Interviewer: Which surface of the target does the binder cover? The target is a PTS EIIB type-1 domain-containing protein from Mycoplasmatota, possibly a single domain of it, and the binder is a nanobody, numbered sequentially along its chain.

Target: MKTSDKILMTFLTIITFGLIWIKWNKDKKHTKNTIYQLNKLPCDVEKLVENINLDNIVSIKKTSTRIIIQIKDSTLVNQQAIKDTKGVSGLFISSQSISIIFGEYTSAVYEELLKIKDK

Starting nanobody: EVQLVESGGGLVQAGGSLRLSCAASGSISSFNSQRWYRQAPGKQRELVASIFSDGTTNYVDSVKGRFTISRDNAENTLYLQMNSLKPEDTAVYYCWDRPRGSLYTSYWGQGTQVTVSS

The two are predicted to dock like this:
Amino acid sequence: MKTSDKILMTFLTIITFGLIWIKWNKDKKHTKNTIYQLNKLPCDVEKLVENINLDNIVSIKKTSTRIIIQIKDSTLVNQQAIKDTKGVSGLFISSQSISIIFGEYTSAVYEELLKIKDK
Amino acid sequence: EVQLVESGGGLVQAGGSLRLSCAASGSISSFNSQRWYRQAPGKQRELVASIFSDGTTNYVDSVKGRFTISRDNAENTLYLQMNSLKPEDTAVYYCWDRPRGSLYTSYWGQGTQVTVSS
């Protein structure tokens, strides 16, 4: 009974510690994500759309830190105006896409872009 | 509402020049971007040049160095200076306008014919 009790106590300790660690890391990660994804817009998103041209936008996607816009023609884009937009920390342009790094503002800007496009 | 009227088209020999004008009826402060398009018979309408309200311009590769888009804000008029014209520049040229704050609305002119003879 002593040996089986020690094994059981050790097993429960390992499981309990692992579950606490997983929950603690999950809570930390969730708290970090909440803090780093701001609900406030860093810029005038209608002005951002003017610099891309709404009729030039095919589709809009996001990652955790980027907004990726498929476009018809990169010559319709005012690159420098986008680079100078508050909240933009990076810009990559190809012939058929724009990738804009918005960091913690990504979700807020994405939602506003969808409202403008779907109107 | 914006109304656009193109002028300055016509017949010209290869190597010649034309200046297209597009008069807009809206206020000078209302434009966000303006463009010239062209459409040759049997072809799709294509962008030629664009200008933004901040003065930024873009051109399609086939006209770079030959065509210049510009604007007279006092006259509310868009221009396209076309130099070194080639027969392949033959098309109907259209001006296009998007007023400032008008994300969903744009306006087209009726077009002006440009014919470049060889």
């Amino acid at each position: 009974m002593k040996t089986s009790d020690k094994i059981l106590m050790t097993f429960l300790t390992i499981i309990t510690f692992g579950l606490i660690w997983i929950k603690w890391n999950k809570d930390k990660k969730h708290t970090k994500n909440t803090i780093y994804q701001l609900n406030k817009l860093p810029c005038d998103v209608e002005k951002l759309v003017e610099n891309i041209n709404l009729d030039n936008i095919v589709s809009i996607k996001k990652t955790s830190t980027r907004i990726i816009i498929q476009i018809k023609d990169s010559t319709l884009v005012n690159q420098q105006a986008i680079k100078d937009t508050k909240g933009v920390s990076g810009l990559f342009i190809s012939s058929q896409s724009i990738s804009i790094i918005f960091g913690e503002y990504t979700s807020a800007v994405y939602e506003e872009l969808l409202k403008i496009k779907d109107k | 509402e914006v109304q656009l009227v193109e002028s300055g088209g016509g017949l010209v020999q290869a190597g010649g020049s034309l200046r297209l004008s597009c008069a807009a009826s809206g206020s000078i402060s209302s434009f966000n971007s303006q463009r010239w398009y062209r459409q040759a018979p049997g072809k799709q309408r294509e962008l030629v040049a664009s200008i933004f309200s901040d003065g930024t311009t873009n051109y399609v590769d086939s006209v770079k160095g030959r065509f210049t888009i510009s604007r007279d804000n006092a006259e509310n008029t868009l221009y396209l200076q076309m130099n070194s014209l080639k027969p392949e520049d033959t098309a109907v040229y259209y001006c296009w306008d998007r007023p400032r704050g008008s994300l969903y609305t744009s306006y087209w002119g009726q077009g002006t014919q440009v014919t470049v003879s060889s």

Designer: It covers a largely helical surface: the target's stretch from Glu46 to Asp55, the neighboring Thr75 to Asn78, and Ile116 and Lys119 at the C-terminus. CDR1 lies near the first stretch, CDR2 meets the second, and CDR3 spans the first stretch and the C-terminus. Every structure and outcome here is computed, and no affinity is measured.

Interviewer: What happens with Ser33→Phe, in CDR1?

Designer: It is disfavored by the calculation. The serine hydrogen-bonds to the target's Asn53, whereas the variant has no reliable pose. A bulky ring that cannot make that bond probably suits this polar spot poorly.

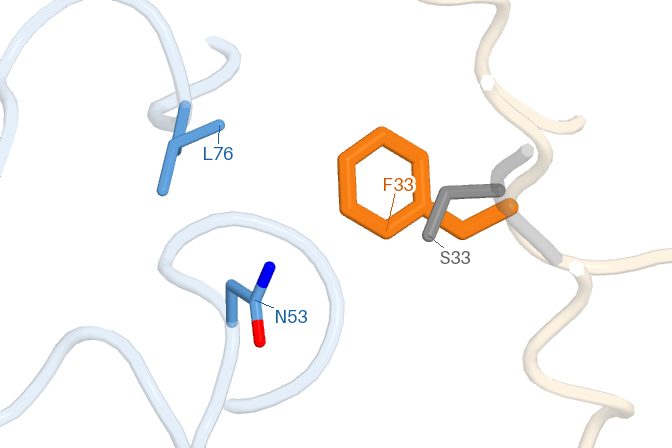
Ser33→Phe near the target's Asn53 and Leu76, with the old side chain gray, the new one orange and target residues blue. Dashes in these pictures mark polar contacts in a single prediction; the text goes by what most predictions agree on, which may be fewer bonds.

Interviewer: And Leu103→Pro, in CDR3?

Designer: The calculation disfavors it. Leucine rests against the target's Glu46, Val49 and Glu50, and with proline the complex cannot be modelled confidently. Proline has less reach and restricts the backbone, either of which could unsettle the loop.

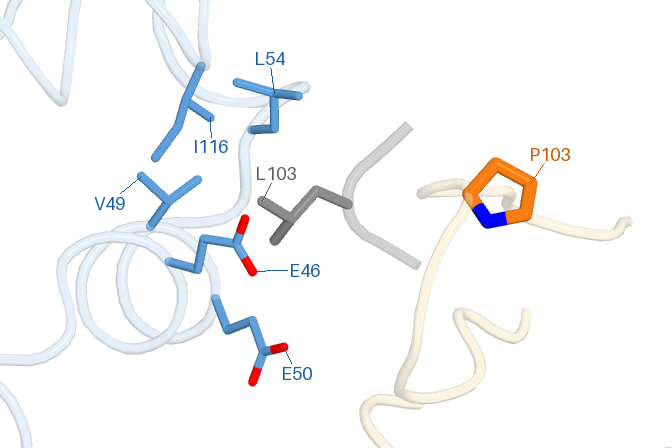
Leu103→Pro, laid onto the earlier pose, with the target's Glu46, Val49, Glu50, Leu54 and Ile116.

Interviewer: How does Asn32→Arg/Arg35→His/Tyr104→Phe fare?

Designer: It is disfavored, so the starting design remains the running best. In CDR1, Asn32 touches the target's Glu50, while Arg35 hydrogen-bonds to Asn53, forms a salt bridge with Asp55 and contacts Leu76. In CDR3, Tyr104 lies against the target's Leu54, Ile116 and Lys119 and hydrogen-bonds to the Ile116 backbone. Histidine is shorter than arginine and mostly neutral, and phenylalanine lacks tyrosine's hydroxyl, but with no dependable pose the blame cannot be assigned.

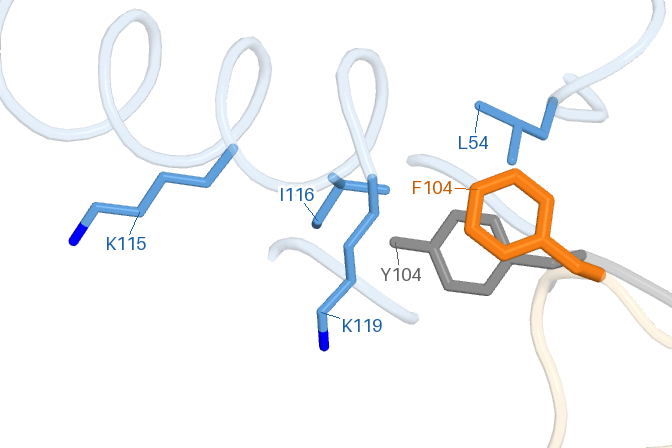
Tyr104→Phe, laid onto the earlier pose, with the target's Leu54, Lys115, Ile116 and Lys119.

Interviewer: What about Ser33→Asn/Thr56→Val/Arg98→Gln?

Designer: This variant is strongly favored and becomes the running best. Asn33 keeps the hydrogen bond to the target's Asn53, and Val56 in CDR2 sits against the target's Asn78 as threonine does. In CDR3, Gln98 gives up arginine's salt bridge with the target's Asp55 and only grazes Asn53. These contacts do not explain the gain, and no single mutation can take the credit.

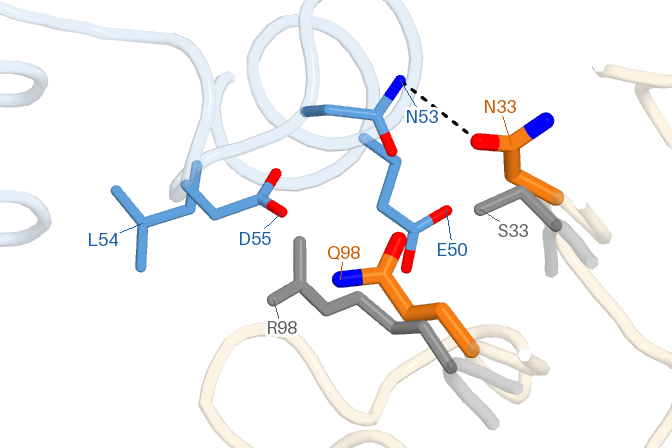
Arg98→Gln and Ser33→Asn with the target's Glu50, Asn53, Leu54 and Asp55.

Interviewer: What does Thr57→Ala do, in CDR2?

Designer: The calculation favors it, and it is carried forward. Neither residue makes a lasting contact with the target, so any effect is presumably indirect, perhaps through the shape of CDR2.

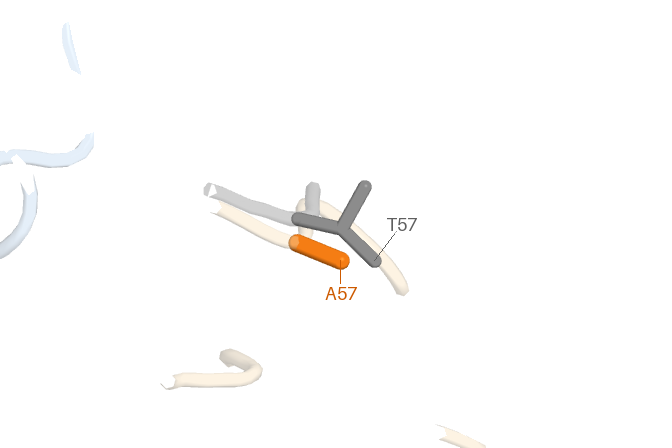
Thr57→Ala, with no target residue close enough to be drawn.

Interviewer: And Tyr104→Asp?

Designer: It is heavily disfavored. Tyrosine's contacts with the target's Leu54, Ile116 and Lys119 dwindle to a brush with Leu54, and the hydrogen bond disappears. The binder's Arg100 gains a contact with the target's Glu50, without making up the loss. A short, charged side chain seems a poor cover for this largely nonpolar patch.

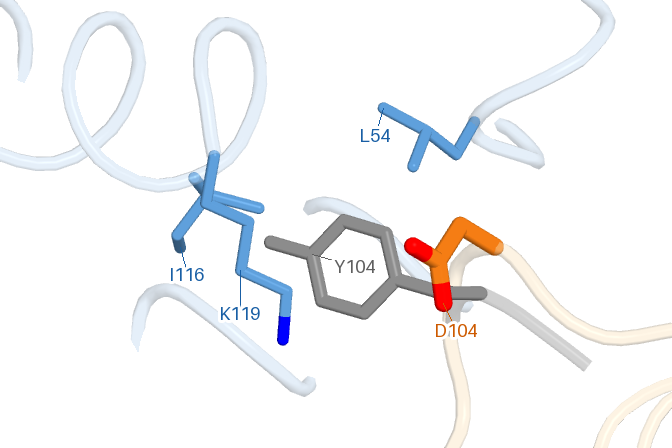
Tyr104→Asp with the target's Leu54, Ile116 and Lys119.

Interviewer: How does Asn33→Phe compare with the running best?

Designer: The calculation disfavors it by a wide margin. Asparagine lies against the target's Asn53, whereas the ring contacts Glu50 instead. Phenylalanine loses here against both serine and asparagine, which suggests that this position needs something small and polar.

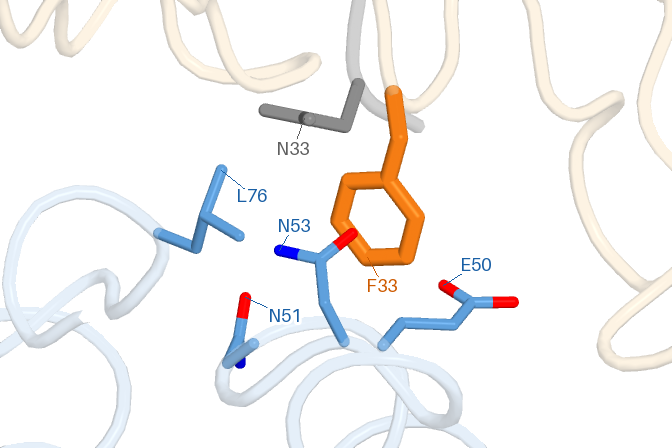
Asn33→Phe with the target's Glu50, Asn51, Asn53 and Leu76.

Interviewer: What comes of Asn33→Ala/Val56→Thr/Leu103→Tyr?

Designer: It is strongly disfavored. The original residues touch the target at Asn53, at Asn78 and along Glu46, Val49 and Glu50, respectively, and the variant has no trustworthy pose. Losing the amide at 33 or adding bulk at 103 could matter, but neither can be separated from the return to threonine.

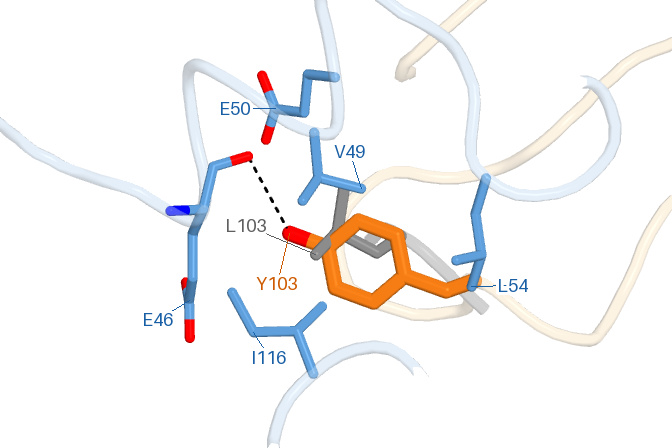
Leu103→Tyr with the target's Glu46, Val49, Glu50, Leu54 and Ile116.

Interviewer: And Leu103→Phe alone?

Designer: That is disfavored by the calculation. The ring keeps leucine's contacts with the target's Glu46, Val49 and Glu50 and adds Leu54 and Ile116, so touching more does not ensure a better prediction. The binder's Tyr104 already covers those added residues, and crowding is one possible explanation.

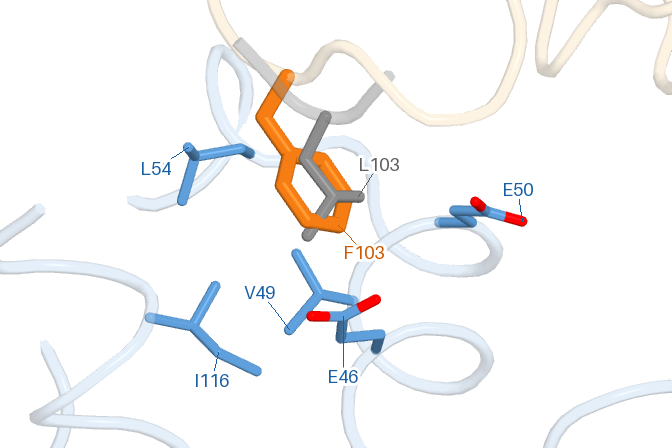
Leu103→Phe with the target's Glu46, Val49, Glu50, Leu54 and Ile116.

Interviewer: What is the outcome for Tyr104→Lys?

Designer: The calculation disfavors it. Lysine still reaches the target's Leu54 and Lys119, but loses Ile116 and hydrogen-bonds to the Lys119 backbone instead. Its long hydrocarbon stem may partly stand in for the ring, which would explain why it costs less than aspartate.

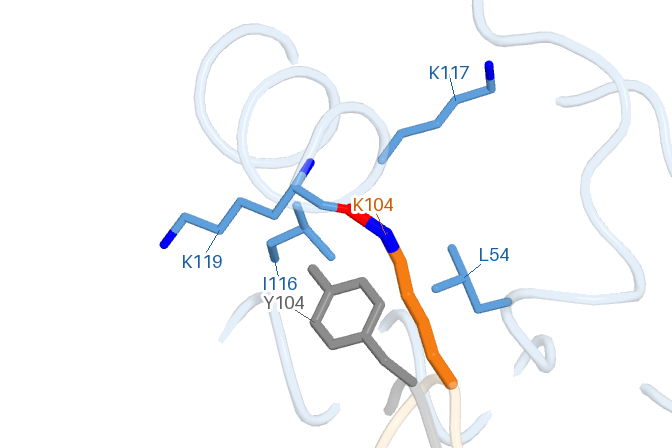
Tyr104→Lys with the target's Leu54, Ile116, Lys117 and Lys119.

Interviewer: How does Asn32→Gly/Ser50→Leu do?

Designer: The pair is favored, and joins the running best. Asn32 touches the target's Glu50 and hydrogen-bonds to its backbone, while glycine makes no consistent contact. In CDR2, Leu50 trades serine's hydrogen bond to the target's Thr75 backbone for packing against Thr75 and Leu76. Covering that exposed leucine is a plausible benefit, though glycine's flexibility might also contribute.

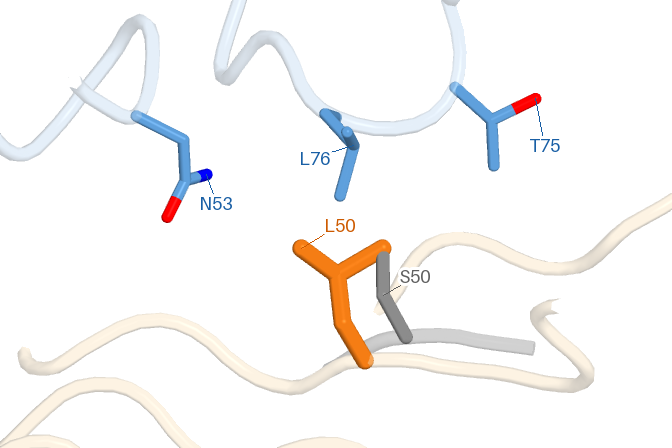
Ser50→Leu with the target's Asn53, Thr75 and Leu76.

Interviewer: What about Phe52→Gln/Tyr59→Phe/Leu103→Asn?

Designer: It is heavily disfavored. In CDR2, Phe52 lies across the target's Asn51, Leu76, Val77 and Asn78, while Tyr59 hardly reaches Thr75. Leu103 has its usual place beside the target's Val49. The variant's pose is too uncertain to read, but turning two nonpolar contact residues into amides probably removes useful packing.

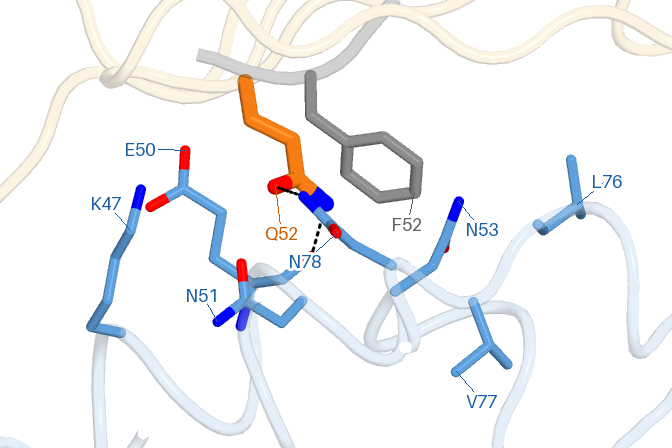
Phe52→Gln with nearby target residues, including Asn51, Leu76, Val77 and Asn78.

Interviewer: And Phe52→Trp/Tyr59→Ser?

Designer: The calculation disfavors this pair. Tryptophan keeps the target's Leu76, Val77 and Asn78, loses Asn51 and adds a hydrogen bond to the Glu50 backbone. Position 59 stays marginal, but the binder's Asn58 loses its hydrogen bond to the target's Val77 backbone. Either mutation might shift CDR2 enough to cause that.

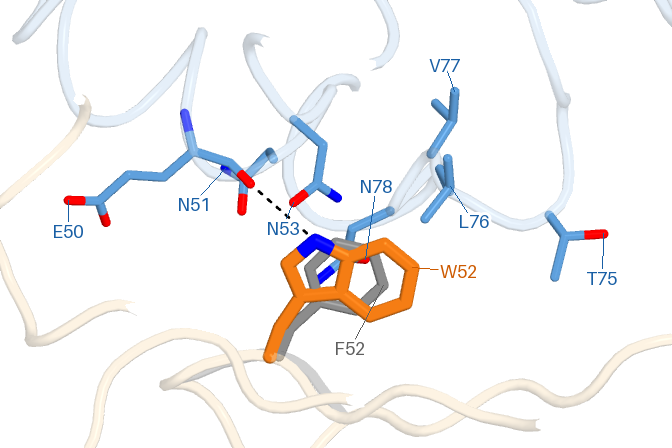
Phe52→Trp with nearby target residues, including Glu50, Leu76, Val77 and Asn78.

Interviewer: Where does Leu50→Ser/Asp54→Asn/Leu103→Tyr land?

Designer: It is strongly disfavored. Ser50 regains the hydrogen bond to the target's Thr75 backbone at the expense of leucine's packing. Asn54, in CDR2, hydrogen-bonds to the target's Asn78 as aspartate does, but without the charge. Tyr103 touches the target's Glu46 and Leu54, leaving Val49 and Glu50. Lost packing at two sites is a likely cause, although the shares are unknown.

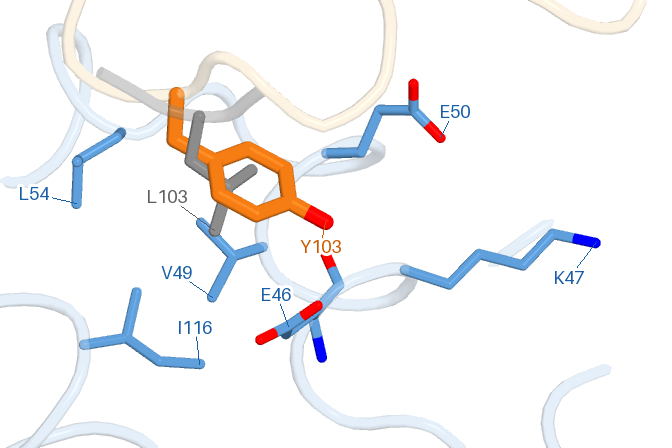
Leu103→Tyr with nearby target residues, including Glu46, Val49, Glu50 and Leu54.

Interviewer: What happens with Phe52→Met/Val56→His?

Designer: The calculation disfavors it sharply. Methionine keeps the target's Leu76, Val77 and Asn78 but loses Asn51, and histidine touches Asn78 as valine does. Again the binder's Asn58 loses its bond to the target's Val77 backbone. A flat, rigid phenyl ring may seat CDR2 better than a flexible chain, though histidine's bulk could also be responsible.

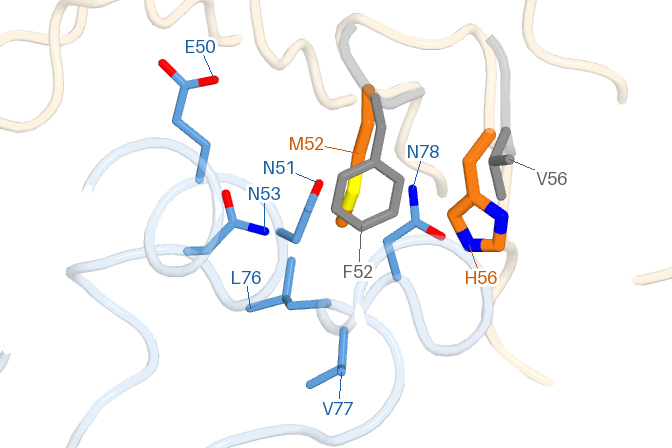
Phe52→Met and Val56→His with nearby target residues, including Asn51, Leu76, Val77 and Asn78.

Interviewer: And Arg35→Gln/Leu103→Arg?

Designer: This variant is disfavored by a large margin. Gln35 keeps the hydrogen bond to the target's Asn53 but loses the Asp55 salt bridge and the Leu76 contact. Arg103 has no stable contact, despite the glutamates beside leucine's site. The binder's Arg100 gains salt bridges with the target's Asp44 and Glu50, while its Gly101 loses a backbone hydrogen bond to Glu50. CDR3 appears to rearrange, and the new charge pairs do not compensate.

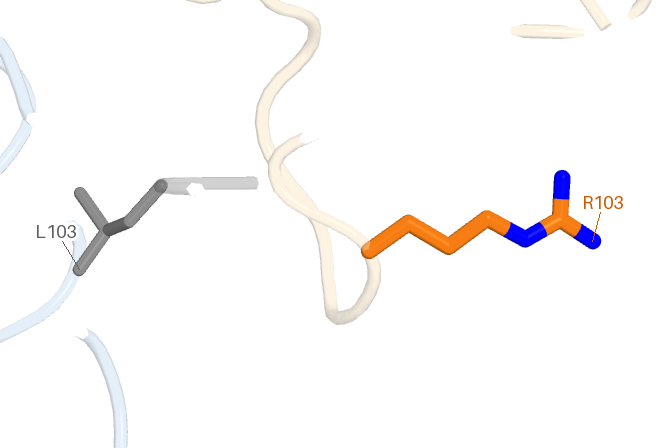
Leu103→Arg, with the old binder laid onto the new pose and no target residue close enough to be drawn.

Interviewer: How does Leu50→Ser/Gln98→Arg fare?

Designer: It is disfavored by the calculation. Ser50 again swaps packing on the target's Thr75 and Leu76 for a hydrogen bond to the Thr75 backbone. Arg98 hydrogen-bonds to the target's Asn53 and restores the Asp55 salt bridge, where glutamine scarcely makes contact. The lost packing may outweigh those bonds, or a second arginine may be unwelcome where the binder's Arg35 already pairs with Asp55.

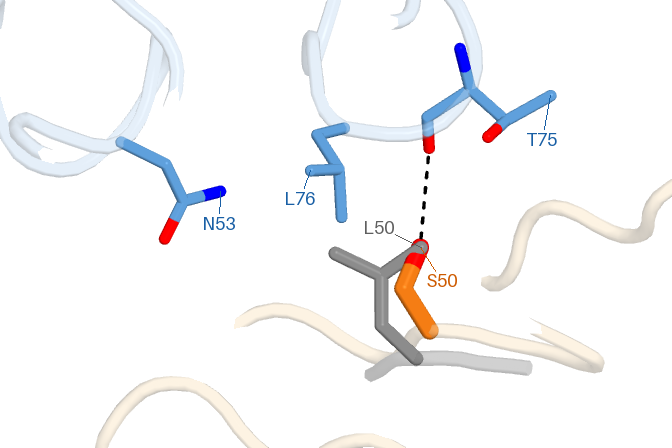
Leu50→Ser with the target's Asn53, Thr75 and Leu76.

Interviewer: Which design is best overall?

Designer: The one carrying Asn32→Gly/Ser33→Asn/Ser50→Leu/Thr56→Val/Thr57→Ala/Arg98→Gln. It is strongly favored over the start and its predicted interface is confident, although whether it really binds is unknown.

Final nanobody: EVQLVESGGGLVQAGGSLRLSCAASGSISSFGNQRWYRQAPGKQRELVALIFSDGVANYVDSVKGRFTISRDNAENTLYLQMNSLKPEDTAVYYCWDQPRGSLYTSYWGQGTQVTVSS

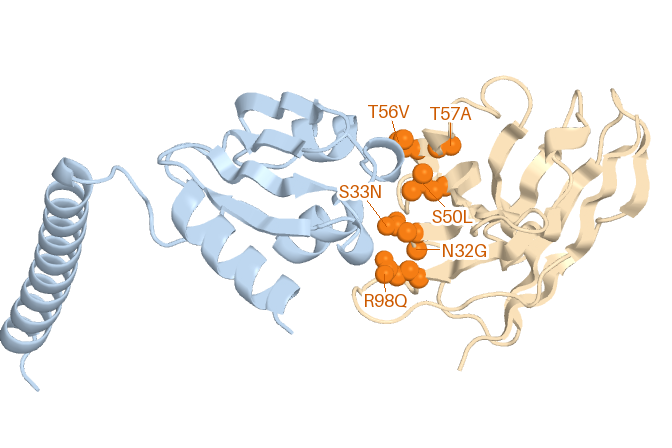
The final complex, with the target pale blue, the binder pale orange and the side chains that differ from the start as orange spheres.

Interviewer: So what does this target want from a binder?

Designer: The predictions favor nonpolar side chains of the right size on two patches. On one, the binder's Leu103 fits against the target's Glu46, Val49 and Glu50, while Tyr104 covers Leu54, Ile116 and Lys119 and bonds to the Ile116 backbone. On the other, the binder's framework Leu47, with Leu50 and Phe52, surrounds the target's Leu76, and Val56 meets Asn78.

Polar contacts complete the modelled interface. The binder's Arg35 pairs with the target's Asp55 and Asn53, and its Asn33 and Gly101 both hydrogen-bond to Glu50. In CDR2, Ser53 bonds to the target's Lys47, Asp54 to Asn78, and Asn58 to the Thr75 and Val77 backbone. Alanine is preferred to threonine at binder position 57, for reasons the contacts do not show.

The predictions argue against phenylalanine at 33, proline or an aromatic ring at 103, and aspartate or lysine at 104. They also support keeping Arg35, Leu50 and Phe52, though that evidence comes only from combined mutations. Above all, they give no reason to trade well-fitted packing for an extra hydrogen bond or salt bridge.